# Mutating a minibinder against pyrophosphatase PpaX

The target is the pyrophosphatase PpaX.

Target sequence: MIDTVLFDLDGTIIDTNELIITTFLHVIQKNQLRPHTREEIIPYMGMTLEHQLQVFSGREEVADLVADYRKYNRERHDELVGEFPYVKEVLGKLHDRGITLGVVTTKIRETAMLALERFGLLEYMQAIVTVEDVEHPKPHPEPILTALEQLKASPDRTLMVGDSAADLQCAHAAGVLSAGVAWSLKGVEELQKYEPDFILKDMTDLYGVLGWEPVNP

Starting binder sequence: SPRNFNPAADPKLVEEIRDRVEARLAELRAERDAIRAAGLEGTPEGLEARAERLRRLRGISRQLNDVAGNPQFAERVRRARETVAELQ

This is the structural model for those sequences.
């Protein structure tokens, strides 16, 4: 009997995939770094921005690249960010039926709030845990444990929904249930290696996970 | 690398996981014992309670796997795995 659902933001409830990939490609080209393909970028999506830029640049100090990334990302945000099917509908229904909802993200708070507000999801969230709120980001369990403490939620009745290995590992280390999303750029086969408790084909699968009566689409 | 998560190397995290696992196992044992004492094991209520217990034991087993490499926790992991097997 799940009463709390936590979501990753990017690639899970808000479609930022093209924005993020395009922004990394821009930063790599602008700074004359080693060329990368989409296939080389995708495995690292969901980690912190600093870590990703360290990997792609081979540099320890990346503050200049972070600044370039954030500038371009901000400029292209409204053009390149979209929605996944059913997300707002389902989150609204969960909220209206008293399910506690939260976000656990490696995004900084400013951009997380911008995205949630833009798509009308912010009003459903009772906790938003960002990279700034923790010492140890996902896959370390601290972000989920921080959300649970803020929500006064029980791990045994909590589900973490995400699109990456970091989400699933974070959930399991925190002792919560996990769901991988089939729309992940990582792919269902990759996510299944981390033994999620559920795979969601689209967000409406949450109704069955919560034990609700079947509903018409 | 995304695959470099190693909670067993973090002594404070190991202790936190240990404490939560041991408390949760004690709760699950008490719940099972209460169902047995009430004579409910074979009833629909008792079978549903067992199914939920098995789901929670799976989560505990994953947490134990995360810390199994820590030598200071090795005896606690062994005992916890025995309790998991008992409660199945």
């Amino acid at each position: 009997m799940i009463d709390t659902v936590l979501f990753d933001l990017d690639g899970t409830i808000i479609d930022t995939n093209e924005l993020i990939i395009t922004t990394f490609l821009h930063v790599i080209q602008k700074n004359q770094l080693r060329p990368h393909t989409r296939e080389e970028i995708i495995p690292y999506m969901g980690m912190t921005l600093e870590h990703q830029l360290q990997v792609f640049s081979g540099r320890e100090e990346v503050a200049d690249l972070v600044a370039d990334y954030r500038k371009y990302n901000r400029e292209r945000h409204d053009e390149l960010v979209g929605e996944f099917p059913y997300v707002k509908e389902v989150l609204g229904k969960l909220h209206d039926r008293g399910i506690t909802l939260g976000v656990v993200t490696t995004k900084i708070r400013e951009t997380a709030m911008l995205a949630l507000e833009r798509f009308g999801l912010l009003e459903y969230m009772q906790a938003i845990v960002t990279v700034e709120d923790v010492e140890h980001p996902k896959p370390h369990p601290e972000p989920i444990l921080t959300a649970l403490e803020q929500l006064k939620a029980s791990p045994d009745r909590t589900l973490m929904v995400g699109d990456s290995a970091a989400d699933l590992q974070c959930a399991h280390a925190a002792g919560v249930l996990s769901a991988g999303v089939a729309w992940s750029l990582k792919g269902v086969e990759e996510l299944q290696k981390y033994e999620p408790d559920f795979i969601l084909k689209d967000m409406t699968d949450l109704y069955g996970v919560l034990g609700w009566e079947p509903v018409n689409p | 690398s995304p695959r470099n998560f190693n909670p067993a190397a973090d002594p404070k995290l190991v202790e936190e996981i240990r404490d939560r696992v041991e408390a949760r196992l004690a709760e699950l044992r008490a719940e099972r014992d209460a169902i047995r004492a009430a004579g409910l094991e074979g009833t629909p209520e008792g079978l549903e309670a067992r199914a939920e217990r098995l789901r929670r034991l799976r989560g505990i087993s994953r947490q134990l796997n995360d810390v199994a490499g820590n030598p200071q926790f090795a005896e606690r992991v062994r005992r916890a795995r025995e309790t998991v097997a008992e409660l199945q």

All structures and binding outcomes here are predictions, with no experimental measurement behind them.

## Step 1: Q63M

Binder Q63, on helix 2, hydrogen bonds to the backbone of target A173 and rests against target G175. In the Q63M variant, the binder's predicted hold on the target is weaker.

The variant cannot be placed on the target with confidence, so its contacts are unknown. Methionine has a similar reach to glutamine but no amide, which makes loss of the backbone hydrogen bond a plausible cause. The starting design remains the current lead.

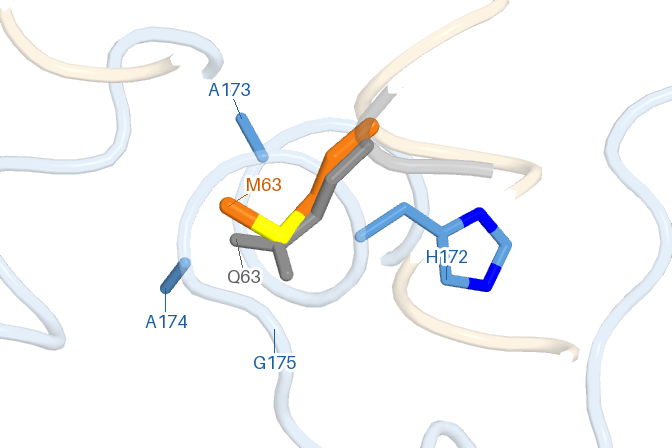
Q63M near target H172, A173, A174 and G175, with the old side chain in gray, the new one in orange and target residues in blue. Dashes in these pictures mark polar contacts in a single prediction; a bond that most other predictions lack is treated as absent in the text.

## Step 2: D66L

One turn along helix 2, binder D66 only grazes target H172 and A173. For D66L, the predicted call is much stronger binding.

The leucine settles against target A173. An alanine methyl group offers a carboxylate nothing in return for shedding its water, so a nonpolar side chain probably suits this spot far better. D66L is carried forward in the current lead.

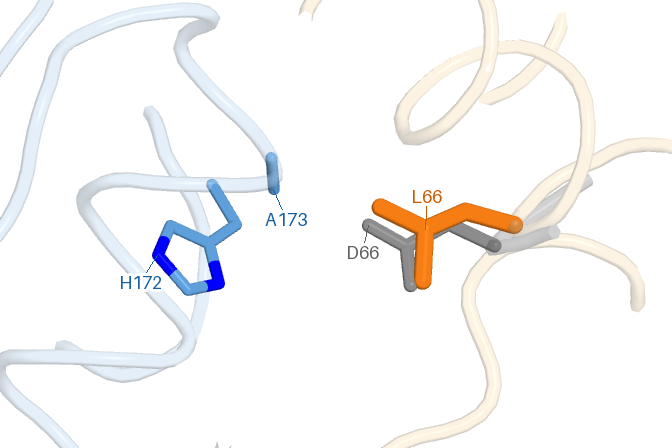
D66L beside target H172 and A173.

## Step 3: E52Y

Binder E52, earlier in helix 2, makes marginal contact with target M1 and D156. In the presence of E52Y, modelled binding appears essentially unaffected.

The tyrosine skims the same residues, its ring apparently finding no surface to lie on. Nearby, binder R55 gains contact with target L177 but gives up its hydrogen bond to the backbone of target D156. The mutation is not kept.

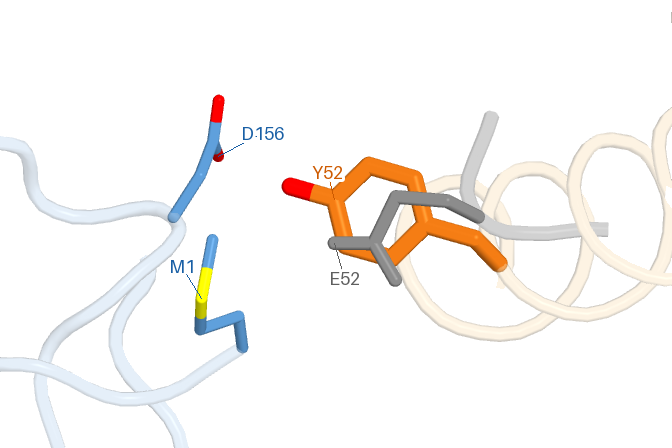
E52Y with target M1 and D156.

## Step 4: R62Q

Binder R62, on helix 2, lies against target H172, hydrogen bonds to it and forms a salt bridge with target D197. Following R62Q, predicted binding is reduced.

Glutamine stays against H172 and finds a hydrogen bond to the backbone of target E195, but the salt bridge and the bond to H172 are gone. Binder R55 also loses its bond to the backbone of target D156. A neutral amide seems an inadequate substitute for a charge facing D197, and the current lead keeps R62.

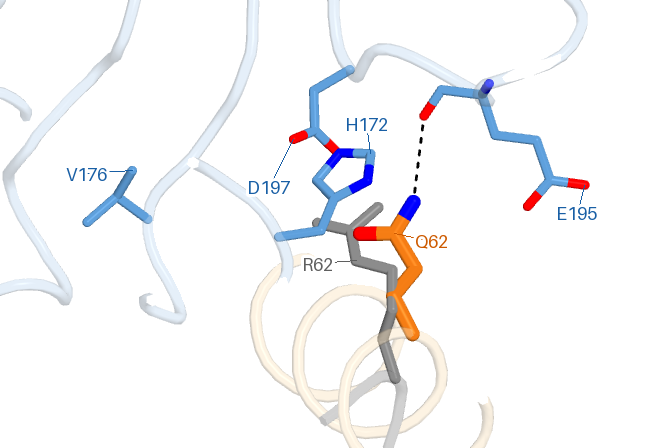
R62Q among target H172, V176, E195 and D197.

## Step 5: E16I

Binder E16 sits on helix 1 and has no persistent contact with the target. Computed binding by the E16I variant resembles that of the current lead.

Isoleucine just reaches L145, on a target helix. The two are chemically compatible, but so glancing a contact probably buries too little surface to matter. E16 stays.

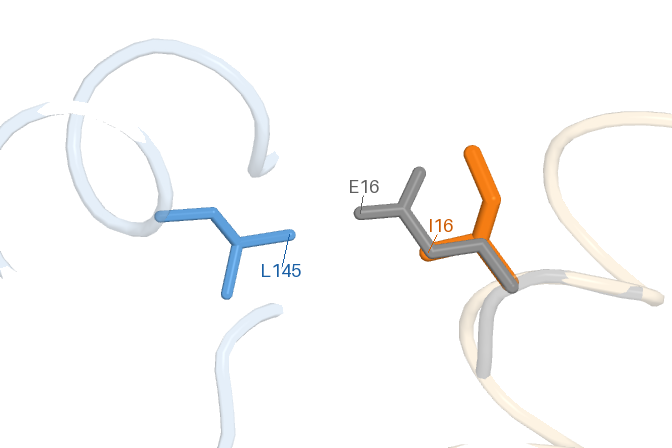
E16I and target L145.

## Step 6: G59L

Binder G59, within helix 2, has no side chain and makes no lasting contact with the target. The predicted outcome of G59L is a large gain in binding.

Leucine reaches across to L177, on a target strand. It likely fills empty space with a hydrophobic contact, and replacing glycine may also steady the helix. Elsewhere, binder loop residue R3 now touches and hydrogen bonds to target Y194, while approaching the like charge of target K193, so the effect may not be wholly local. G59L joins D66L in the current lead.

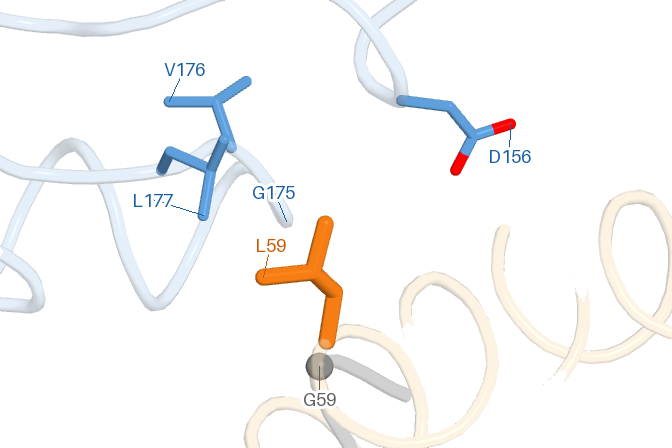
G59L facing target D156, G175, V176 and L177.

## Step 7: R56A

Binder R56, on helix 2, leans on target D156 and forms a salt bridge with it. In the R56A variant, the binder's modelled hold on the target is stronger.

Alanine still contacts D156, without the charge pair, and binder L59 now also meets target V176. Removing a bulky neighbour one turn away may let the leucine seat more fully. A surface salt bridge can also be worth little once the costs of desolvating and ordering an arginine are paid. The current lead now carries R56A, G59L and D66L.

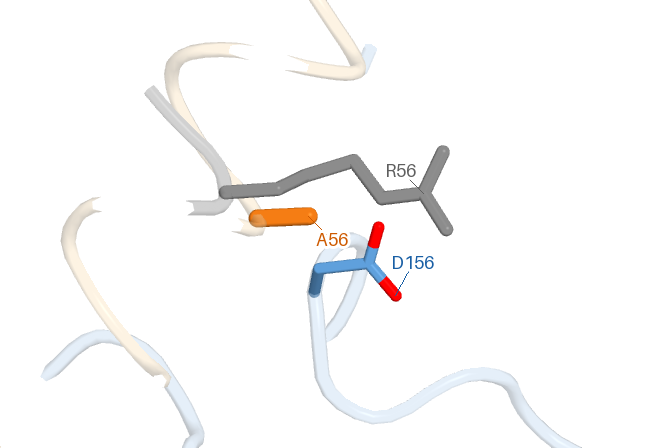
R56A next to target D156.

## Step 8: R3E

Binder R3, in the N-terminal loop, rests on target Y194, close to the positive charge of target K193. For the charge reversal R3E, the prediction is no real effect on binding.

Glutamate removes the pairing of like charges but only brushes Y194. Relief of repulsion may offset the lost packing, or both may count for little on this loop. The current lead is unchanged.

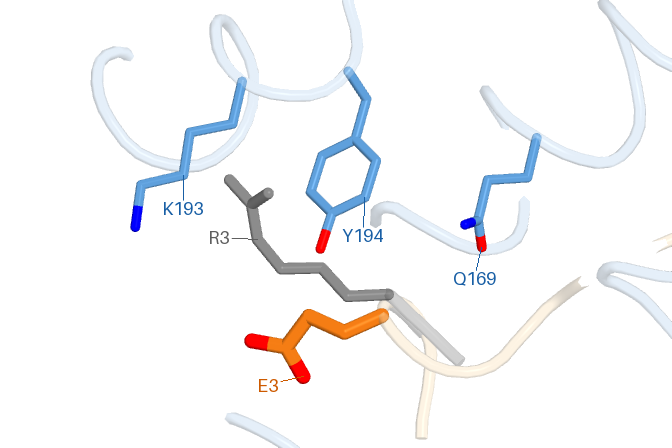
R3E with target Q169, K193 and Y194.

## Step 9: R55T

Binder R55, on helix 2, hydrogen bonds to the backbone of target D156 and lies against target L177. With R55T present, predicted binding appears unaffected.

The short threonine loses both interactions and keeps only a faint contact with D156. The arginine's contacts therefore seem to bring little net benefit, perhaps because binder L59 already covers L177. The mutation is not carried forward.

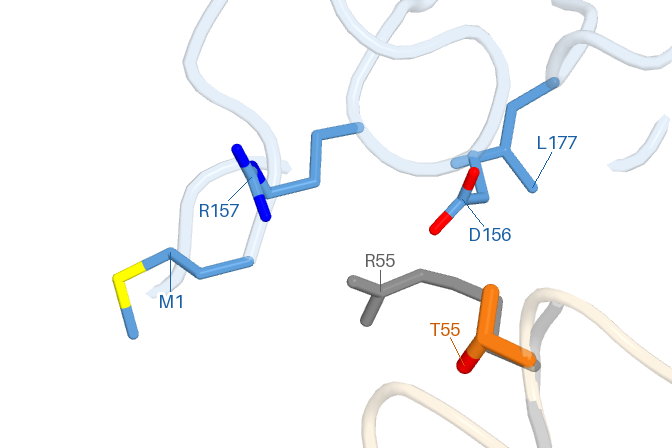
R55T near target M1, D156, R157 and L177.

## Step 10: R62L

In the current lead, binder R62 packs against target H172, hydrogen bonds to that histidine and to the backbone of target V176, and pairs with target D197. Following R62L, computed binding is sharply reduced.

Leucine preserves only the packing against H172. Binder R3 also moves away from target K193, which would hardly explain a loss. The likely cause is that a hydrocarbon side chain can supply neither the hydrogen bonds nor the salt bridge. R62 is retained.

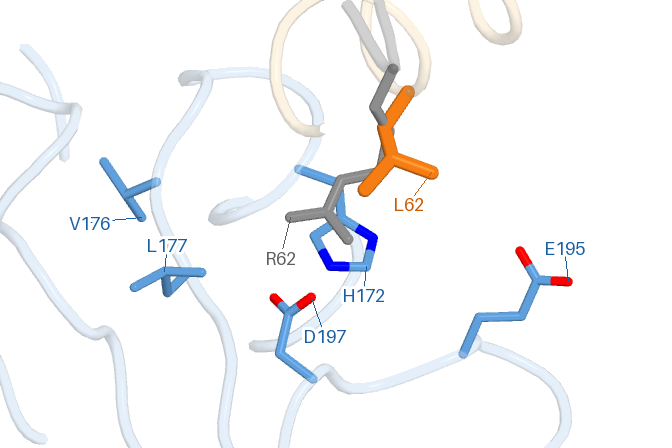
R62L among target H172, V176, L177, E195 and D197.

## Step 11: R55I

R55I puts a branched, nonpolar side chain in place of the binder arginine that contacts target L177 and the backbone of target D156. Predicted binding by this variant is about level with that of the current lead.

Isoleucine does not take over the contact with L177 and scarcely reaches D156, while binder E52 gains a salt bridge to target R157. That bridge might compensate, but threonine is tolerated without it, so the simpler reading is that position 55 contributes little. The current lead stands.

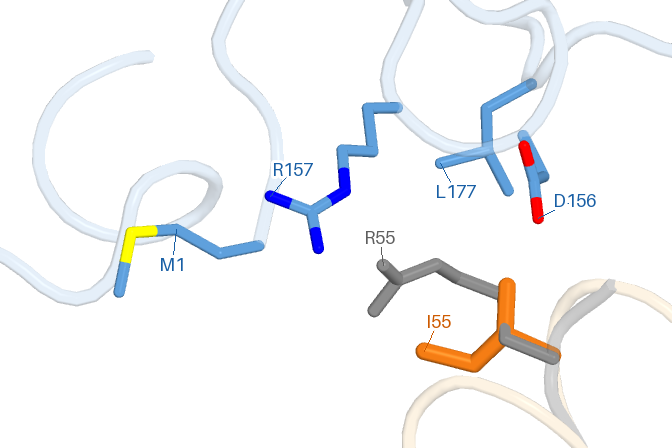
R55I near target M1, D156, R157 and L177.

## Step 12: E52S

In the current lead, binder E52 hydrogen bonds to the backbone of target M1. The expected outcome of E52S is no real change in binding.

Serine loses that bond and is left at the fringe of M1. Chain ends are often mobile, so a bond there may be worth little, which also fits the indifference to tyrosine at this position. E52 stays.

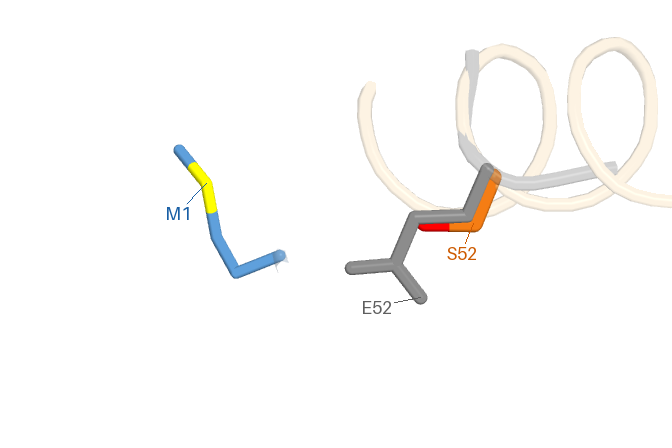
E52S beside target M1.

## Step 13: L59V

Binder L59 nestles against target D156, G175, V176 and L177. In the L59V variant, the binder's predicted hold on the target is far weaker.

Valine, one carbon smaller, touches only G175, and binder R58 loses its salt bridge to target D197. Taken with the glycine result, this suggests that the position needs reach as well as hydrophobicity. Valine's branching next to the backbone also suits a helix less well. The current lead keeps L59.

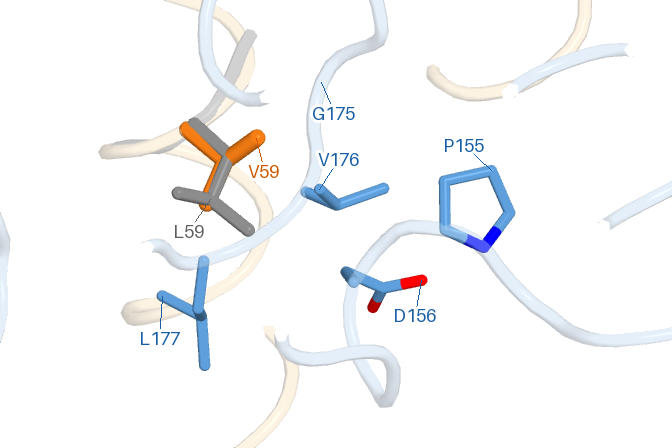
L59V facing target P155, D156, G175, V176 and L177.

## Step 14: R62K

R62K swaps one positive side chain for another, where the binder's arginine pairs with target D197, lies on target H172, and hydrogen bonds to H172 and the backbone of target V176. The predicted call is reduced binding.

Lysine keeps the salt bridge and the packing but makes neither hydrogen bond. Charge alone thus seems insufficient. Arginine's flat guanidinium group can engage several partners at once, which would explain why lysine, glutamine and leucine all fall short. R62 remains.

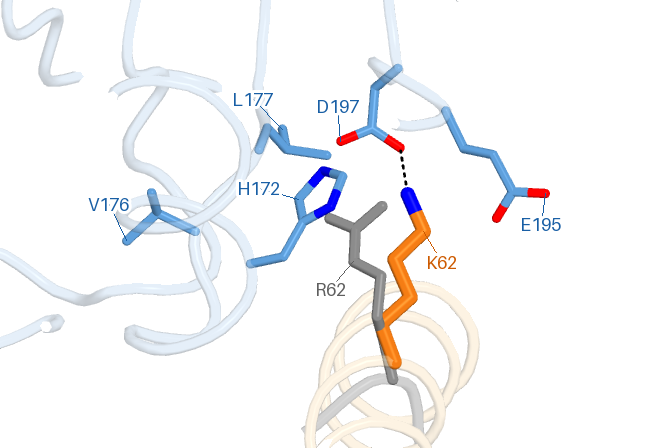
R62K among target H172, V176, L177, E195 and D197.

## Step 15: R3D

R3D places a short acidic side chain in the binder's N-terminal loop, where arginine contacts target Y194 near target K193. In its presence, modelled binding appears unchanged.

Aspartate makes no consistent contact with the target. As with glutamate, giving up the packing on Y194 carries no evident net cost, suggesting that this position is peripheral. The mutation is not kept.

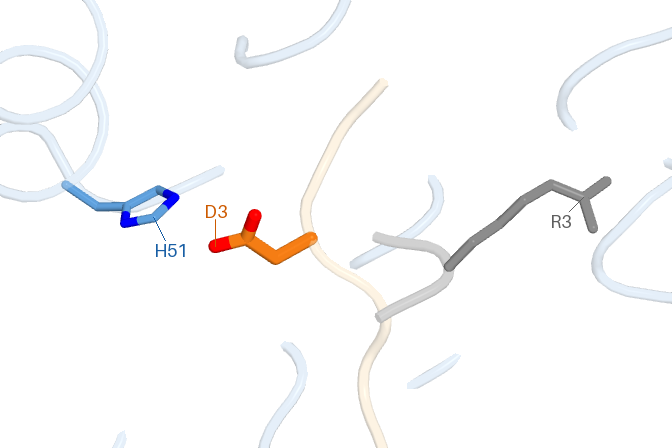
R3D, with the old binder laid onto the new pose and target H51 drawn.

## The best design: R56A, G59L and D66L

The best design is the lead from step 7, which is predicted to bind far better than the starting design and has a confidently modelled interface. All three of its mutations lie on helix 2.

Final binder sequence: SPRNFNPAADPKLVEEIRDRVEARLAELRAERDAIRAAGLEGTPEGLEARAERLRALRLISRQLNLVAGNPQFAERVRRARETVAELQ

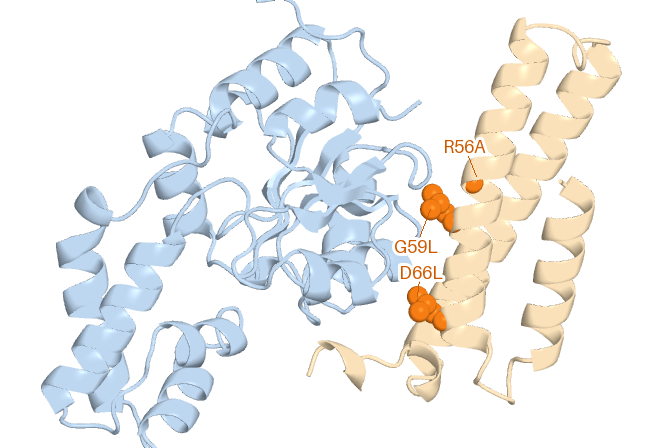
The whole final complex, with the target in pale blue, the binder in pale orange and the side chains changed by R56A, G59L and D66L as orange spheres.

## What PpaX wants from a binder

The predictions favor a binder helix that fits closely along the target stretch from H172 to L177. They favor leucine at binder position 59, long enough to span target G175, V176 and L177, and leucine at position 66, against target H172 and A173. At position 56, a small alanine is preferred to arginine, even with the acidic target D156 opposite.

Among these nonpolar residues, the models favor two polar ones. Binder R62 combines a salt bridge to target D197 with hydrogen bonds to target H172 and the V176 backbone, and no replacement tried matches it. Binder Q63 offers its amide to the backbone of target A173, although the evidence there rests on one variant with an uncertain structure.

Beyond helix 2, binder F5 and L13 cover the target surface around P139 to P141, binder R20 lies on target L145, and binder R24 pairs with target D156. These positions are never mutated, so their importance is untested. The substitutions tried at binder positions 3, 16, 52 and 55 make little predicted difference.

The choices to avoid, by these predictions, are glycine or valine at binder position 59, aspartate at 66, arginine at 56, and side chains that give up the hydrogen bonds at 62 or 63.